Student: A tyrosine on a target helix, flanked by an arginine and a phenylalanine, marks this site on Spirabiliibacterium acylphosphatase.

The target is: MTLTTQFTVFGRVQGVGFRYFTWQKAMQLGLLGTVRNLSDGSVLIIARGTQTQLDTLSQWLKAGGPRSARIDTLQEHPFTGEFPFQTFKIT

The starting minibinder is: NKPGNYEVDEEEFKILIGEMEDDFGPLSKRAQRMIRYLVRRYLIMRAAQIIYDNADELQRIMAPGGPSADDKFYAVLQRVEKKLSQ

Backbone model:
């Protein structure tokens, strides 16, 4: 069973390679979706996969994500919008 | 940390360079060659992480632009190589 989760990540998360390292992690896990910078300084991740894959990504983010970033706040909730992704990509 | 001669995945390298250009601004051909050299010798994840450990300095160097920015950026990459070789 696949689920789709939105993560919104706040902190020192832009300009520090966060999207690249998230892309690497998502590809390693087998997730579909996207990561992109938002204009308010946060990073948006929309990811689809099994509960186990999504839990692994969530725990990686909760543990601090990439070492070059500082995550202050992590919001996560189910995502119900359009999901046009056939791989994981940076947008 | 042993230097090696690893194959470079060209699609992954292109993605890394694109992200660095988004984060720091346009990279010269010689900067890209040095980054490729680091990836080839030390693997992409190690190279990317050590470079991004210097993200604040790289952003300050690249914000004004101009020819001195490239020389300074390249100097940081040389310093990164020294750290990786230790």

How do they meet?

Tutor: Binder helices 1 and 3 surround that tyrosine, Y20, and reach the target's R19, F21 and G15–G17 loop. The structures are computed, so every effect on binding is a prediction, not a measurement. Each mutant is compared with the baseline, the best design so far.

Student: Take D22L, I50V, Y52N and A55K. On the target, the old residues respectively pair with R19, graze R67, cover V16, G17 and F21, and touch V16.

Tutor: This is expected to reduce affinity greatly. No reliable pose emerges. Losing the ring of binder Y52 may matter, but no change is isolated.

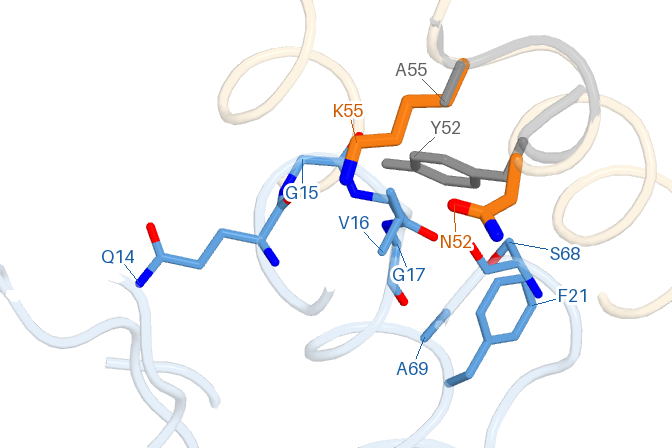
Y52N and A55K overlaid on the baseline pose, with old side chains gray, new ones orange, and target residues, including V16 and F21, blue. Here and below, any dashes link polar atoms that lie close in one sampled model; the text follows the consensus of the predictions, so the two can differ.

Student: What about I50V and A55K with Y52Q and Q59L? Binder Q59 hydrogen-bonds to the target's G15 backbone.

Tutor: Again, a large reduction in affinity is expected, and the binder's placement is uncertain. Glutamine probably cannot replace aromatic packing, and leucine's side chain cannot hydrogen-bond.

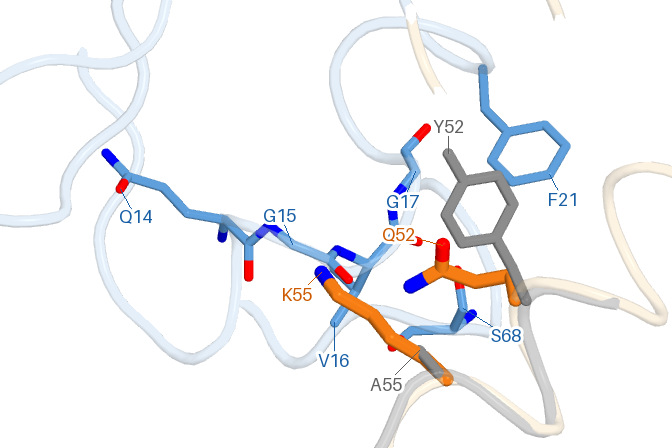
Y52Q and A55K overlaid on the baseline pose near target V16 and F21.

Student: And E19K alone? Binder E19 forms a salt bridge with target R19 and lies against Y20 and I90.

Tutor: Predicted affinity falls sharply. Lysine still touches target I90 but puts positive charge beside R19, suggesting repulsion. Binder E12 also loses target W23 and Q24.

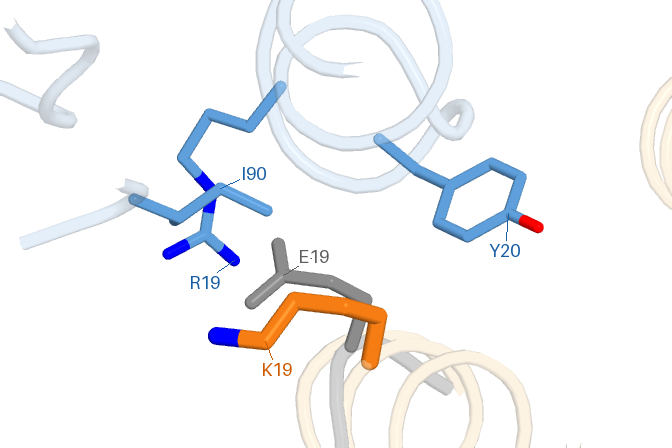
E19K beside target R19, Y20 and I90.

Student: Binder L16 rests on target Y20. What does L16D do?

Tutor: It is expected to reduce affinity severely. There is no dependable pose; burying a charge against that ring is probably costly.

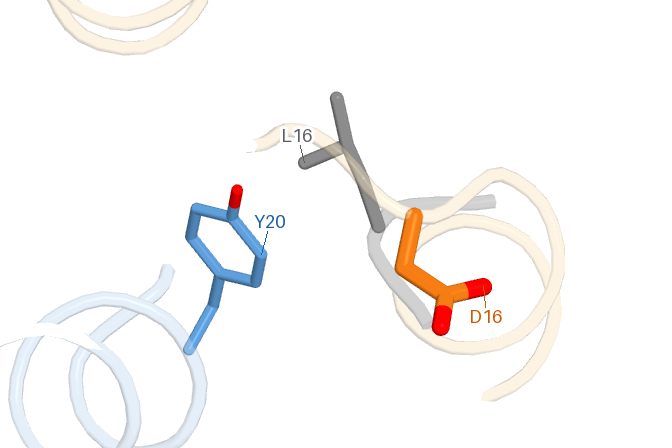
L16D overlaid on the baseline pose at target Y20.

Student: Consider E19W, M45I, Q49Y and D53E. Besides binder E19's contacts, M45 touches target F21 and Q24, Q49 touches target F21 and R67, and D53 pairs with that arginine.

Tutor: Expected affinity drops steeply. Tryptophan reaches target V35 and tyrosine reaches target P66, but position 19 loses its salt bridge and position 45 loses target F21. The added packing apparently cannot compensate.

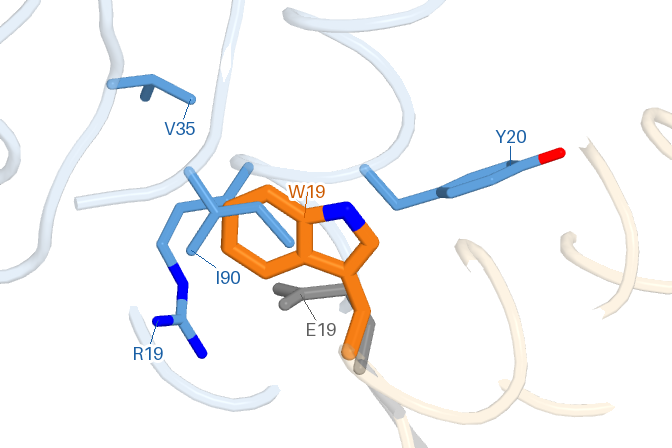
E19W among target R19, Y20, V35 and I90.

Student: What if L16W enlarges the residue against target Y20?

Tutor: That is expected to reduce affinity greatly. Tryptophan touches the tyrosine, but binder I15 no longer does, which suggests crowding.

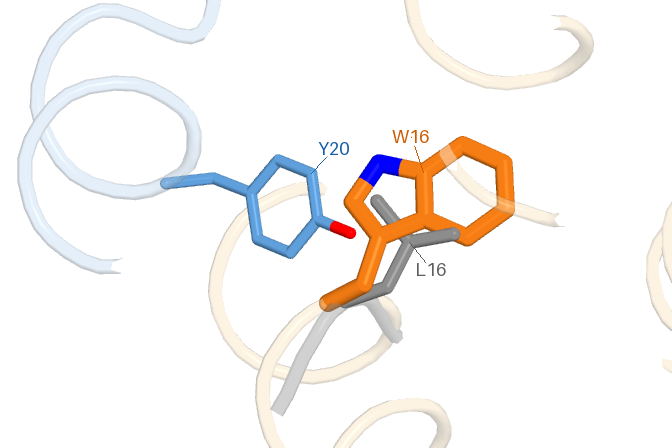
L16W beside target Y20.

Student: And A48G, where alanine meets target Y20 and F21?

Tutor: Predicted affinity is about unchanged. Glycine only grazes target F21, so the methyl group seems dispensable.

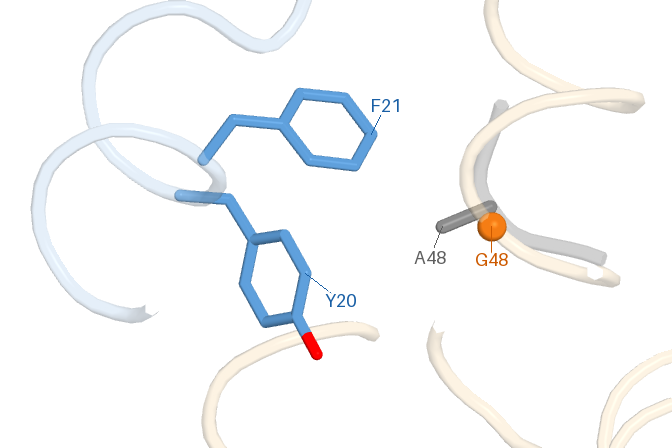
A48G near target Y20 and F21.

Student: Now I15Y, D23E, F24M and A55V. The old residues respectively touch target Y20 and W23, contact G15 and R19, graze G15, and meet V16.

Tutor: Together they are expected to reduce affinity markedly. Binder E23 gains hydrogen bonds to the target's V16 and G17 backbone, but binder M24 has no stable contact and M45 loses target F21. Disturbed packing may outweigh the new bonds.

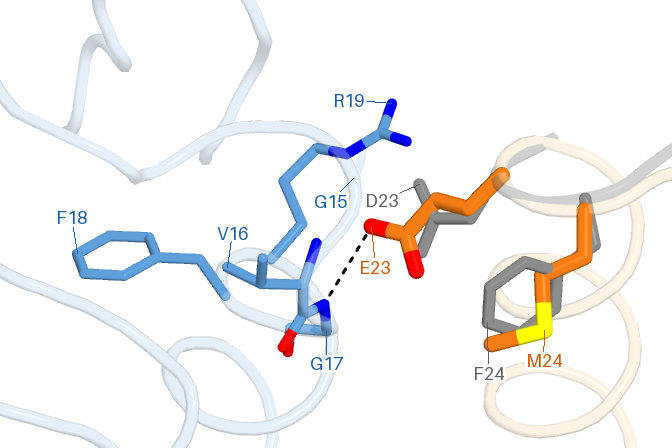
D23E and F24M by target G15 through R19.

Student: How about L16N, D23G, F24Y and Y52K? The originals collectively contact target R19, Y20, F21 and the G15–G17 loop.

Tutor: A heavy loss of affinity is predicted, without a trustworthy pose. Removing packing from both helices, along with a salt bridge, is a plausible cause.

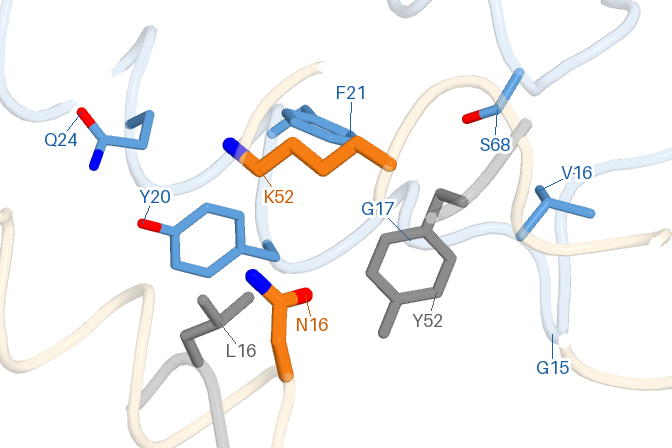
Y52K and L16N overlaid on the baseline pose near target Y20 and F21.

Student: Take I15V, D22E, D23E and Q49P. Both aspartates pair with target R19, while the isoleucine and glutamine touch its neighbors Y20 and F21.

Tutor: This is expected to reduce affinity greatly. The pose is unresolved. Proline may disrupt helix 3, though the other changes could contribute.

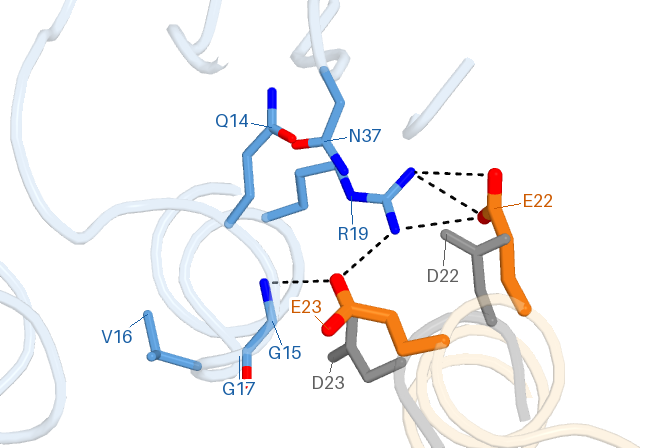
D23E and D22E near target G15, G17 and R19.

Student: What about E19Q, which neutralizes a partner of target R19?

Tutor: It is expected to enhance affinity, and becomes the baseline. Glutamine hydrogen-bonds to target R19 while staying against Y20 and I90. A charge seems unnecessary here, perhaps because binder D22 and D23 already supply it.

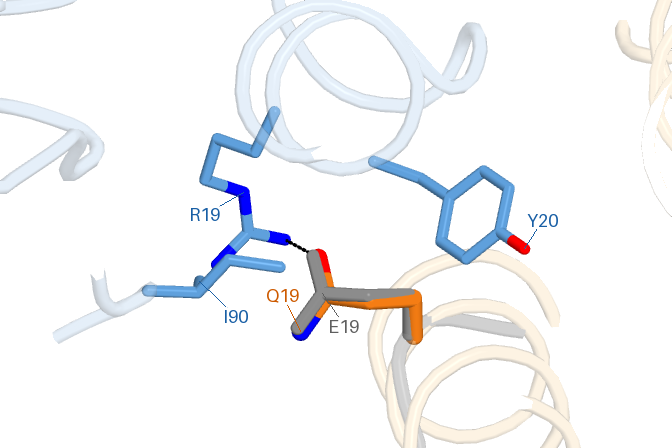
E19Q beside target R19, Y20 and I90.

Student: Binder F24 only brushes target G15. What does F24I do?

Tutor: The change is expected to reduce affinity. Isoleucine makes no lasting contact, and binder E12 and A55 lose target W23 and V16, respectively. The phenylalanine may help position the helices.

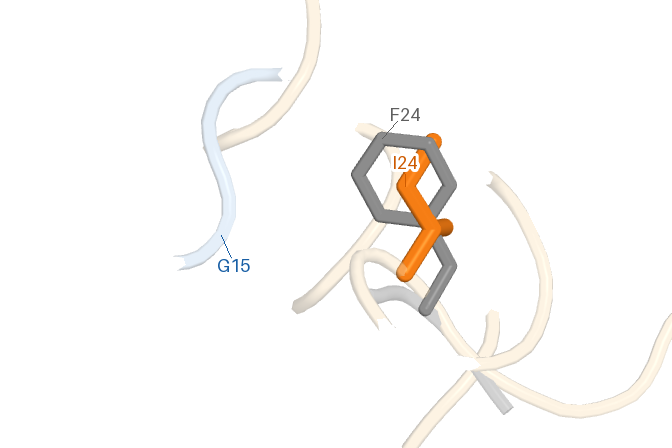
F24I near target G15.

Student: Consider Q19E, M34R, Q49E and I50V. Binder Q19 bonds to target R19, M34 has no stable contact, Q49 touches target F21 and R67, and I50 grazes the latter.

Tutor: This combination is expected to enhance affinity, and all four changes enter the baseline. The salt bridge at position 19 returns, and binder E12 and D23 gain hydrogen bonds to target Y20 and the G17 backbone, respectively. Binder E49 keeps only target F21, while R34 and V50 add no contact. The new bonds may help, but no single change earns the credit.

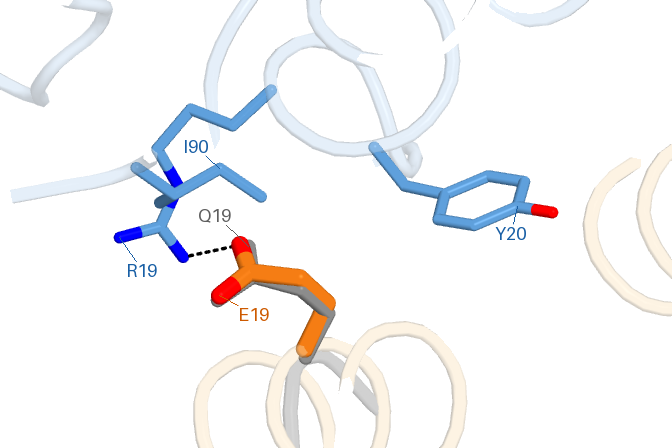
Q19E beside target R19, Y20 and I90.

Student: And I44V, M45F, V50I and D53E? The old residues respectively skim target Y20 and Q24, touch F21 and Q24, graze R67, and pair with R67.

Tutor: Modeled affinity falls far below the baseline. Binder F45 keeps methionine's partners, but E53 loses the salt bridge and A55 loses target V16, possibly because helix 3 shifts.

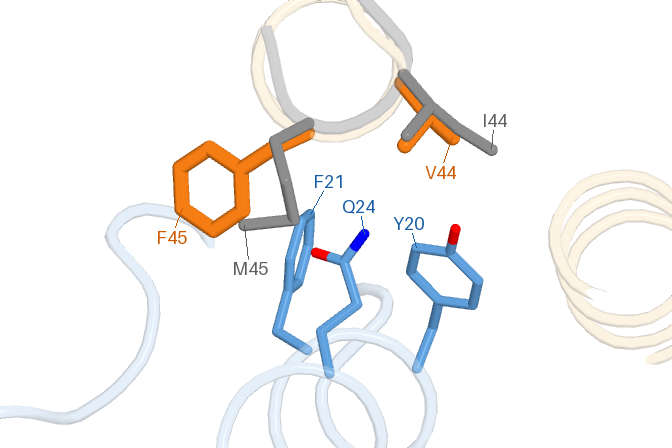
M45F and I44V near target Y20, F21 and Q24.

Student: What of L16I, F24S, R46M and D56R? Binder L16 meets target Y20, F24 brushes target G15, R46 has no regular partner, and D56 pairs with target R12.

Tutor: They are expected to reduce affinity sharply. No convincing pose appears. An arginine facing target R12 may be repelled, among other possible causes.

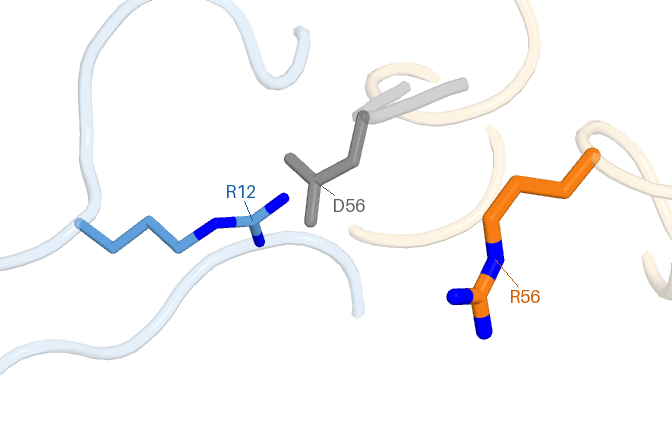
D56R overlaid on the baseline pose at target R12.

Student: How does Q59K fare, given glutamine's bond to the target's G15 backbone?

Tutor: Expected affinity stays about level, so the baseline stands. Lysine merely skims target Q14, G15 and V16, suggesting that the bond contributes little.

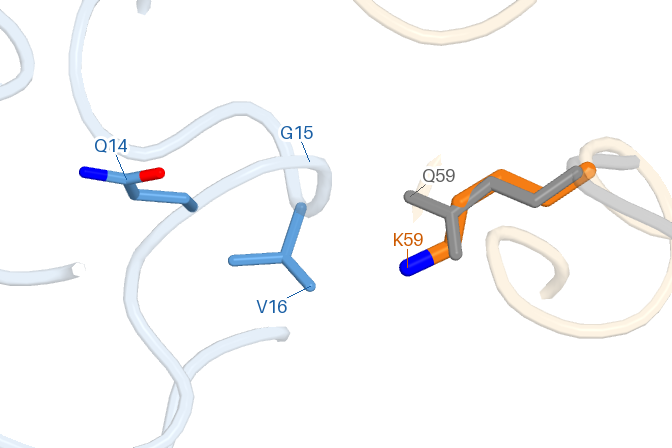
Q59K near target Q14, G15 and V16.

Student: And S85A, in helix 4, where serine has no stable target contact?

Tutor: No real change in affinity is predicted, and it is not kept. Alanine also lies away from the target, which probably explains this.

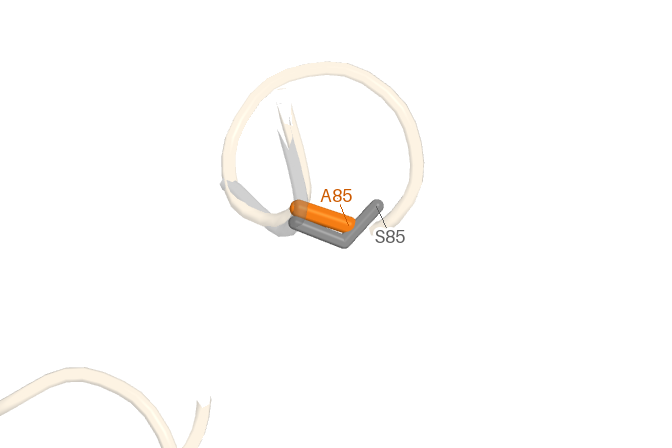
S85A, with no target residue close enough to show.

Student: What about D23E alone? Aspartate touches target G15, bonds to the G17 backbone and pairs with R19.

Tutor: It is expected to leave affinity much the same, and is not adopted. Glutamate keeps those loop contacts without the salt bridge, while binder I15 loses target Y20 and Q59 loses its backbone bond. Holding the loop may be enough here.

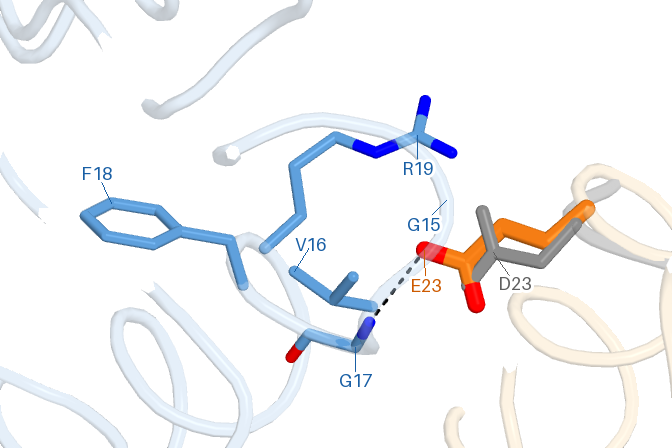
D23E by target G15, G17 and R19.

Student: Take I15Y, L16E, E19R and D56E. The first three originals touch target Y20, and the aspartate pairs with target R12.

Tutor: A large reduction in affinity is expected, with no reliable pose. Charge against target Y20 and repulsion from R19 would fit the earlier single changes.

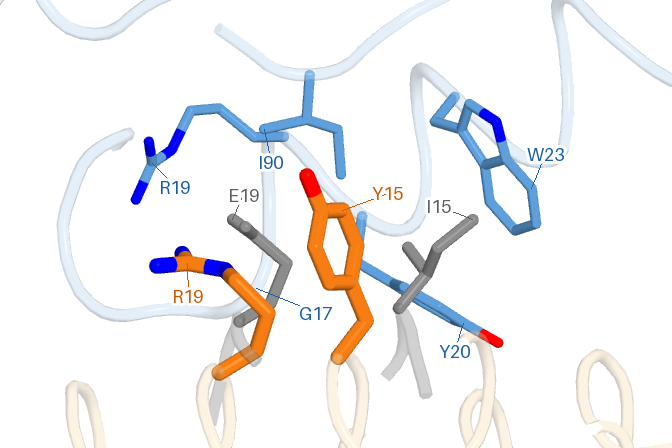
E19R and I15Y near target R19, Y20 and W23.

Student: Which design comes out best overall?

Tutor: The one differing from the start by M34R, Q49E and I50V, a set expected to enhance affinity. Its interface is modeled with confidence.

Its sequence is: NKPGNYEVDEEEFKILIGEMEDDFGPLSKRAQRRIRYLVRRYLIMRAAEVIYDNADELQRIMAPGGPSADDKFYAVLQRVEKKLSQ

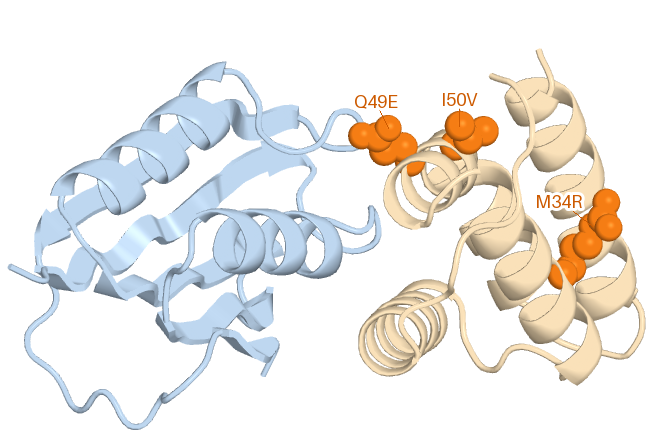
The final complex, with the target pale blue, the binder pale orange and side chains differing from the start as orange spheres.

Student: So what does this target want from a binder?

Tutor: The predictions favor a medium-sized hydrophobic residue against target Y20: leucine at binder position 16, rather than aspartate or tryptophan. Facing target R19, they favor glutamine or glutamate at position 19 and penalize positive charge. Binder position 23 accepts either acid beside the loop, and 24 prefers phenylalanine to isoleucine.

They also favor keeping binder I15, M45 and aromatic Y52 for packing, and D53 and D56 opposite target R67 and R12, while avoiding proline in helix 3, though this evidence comes only from combined changes. Binder positions 48, 59 and 85 tolerate the single changes tried.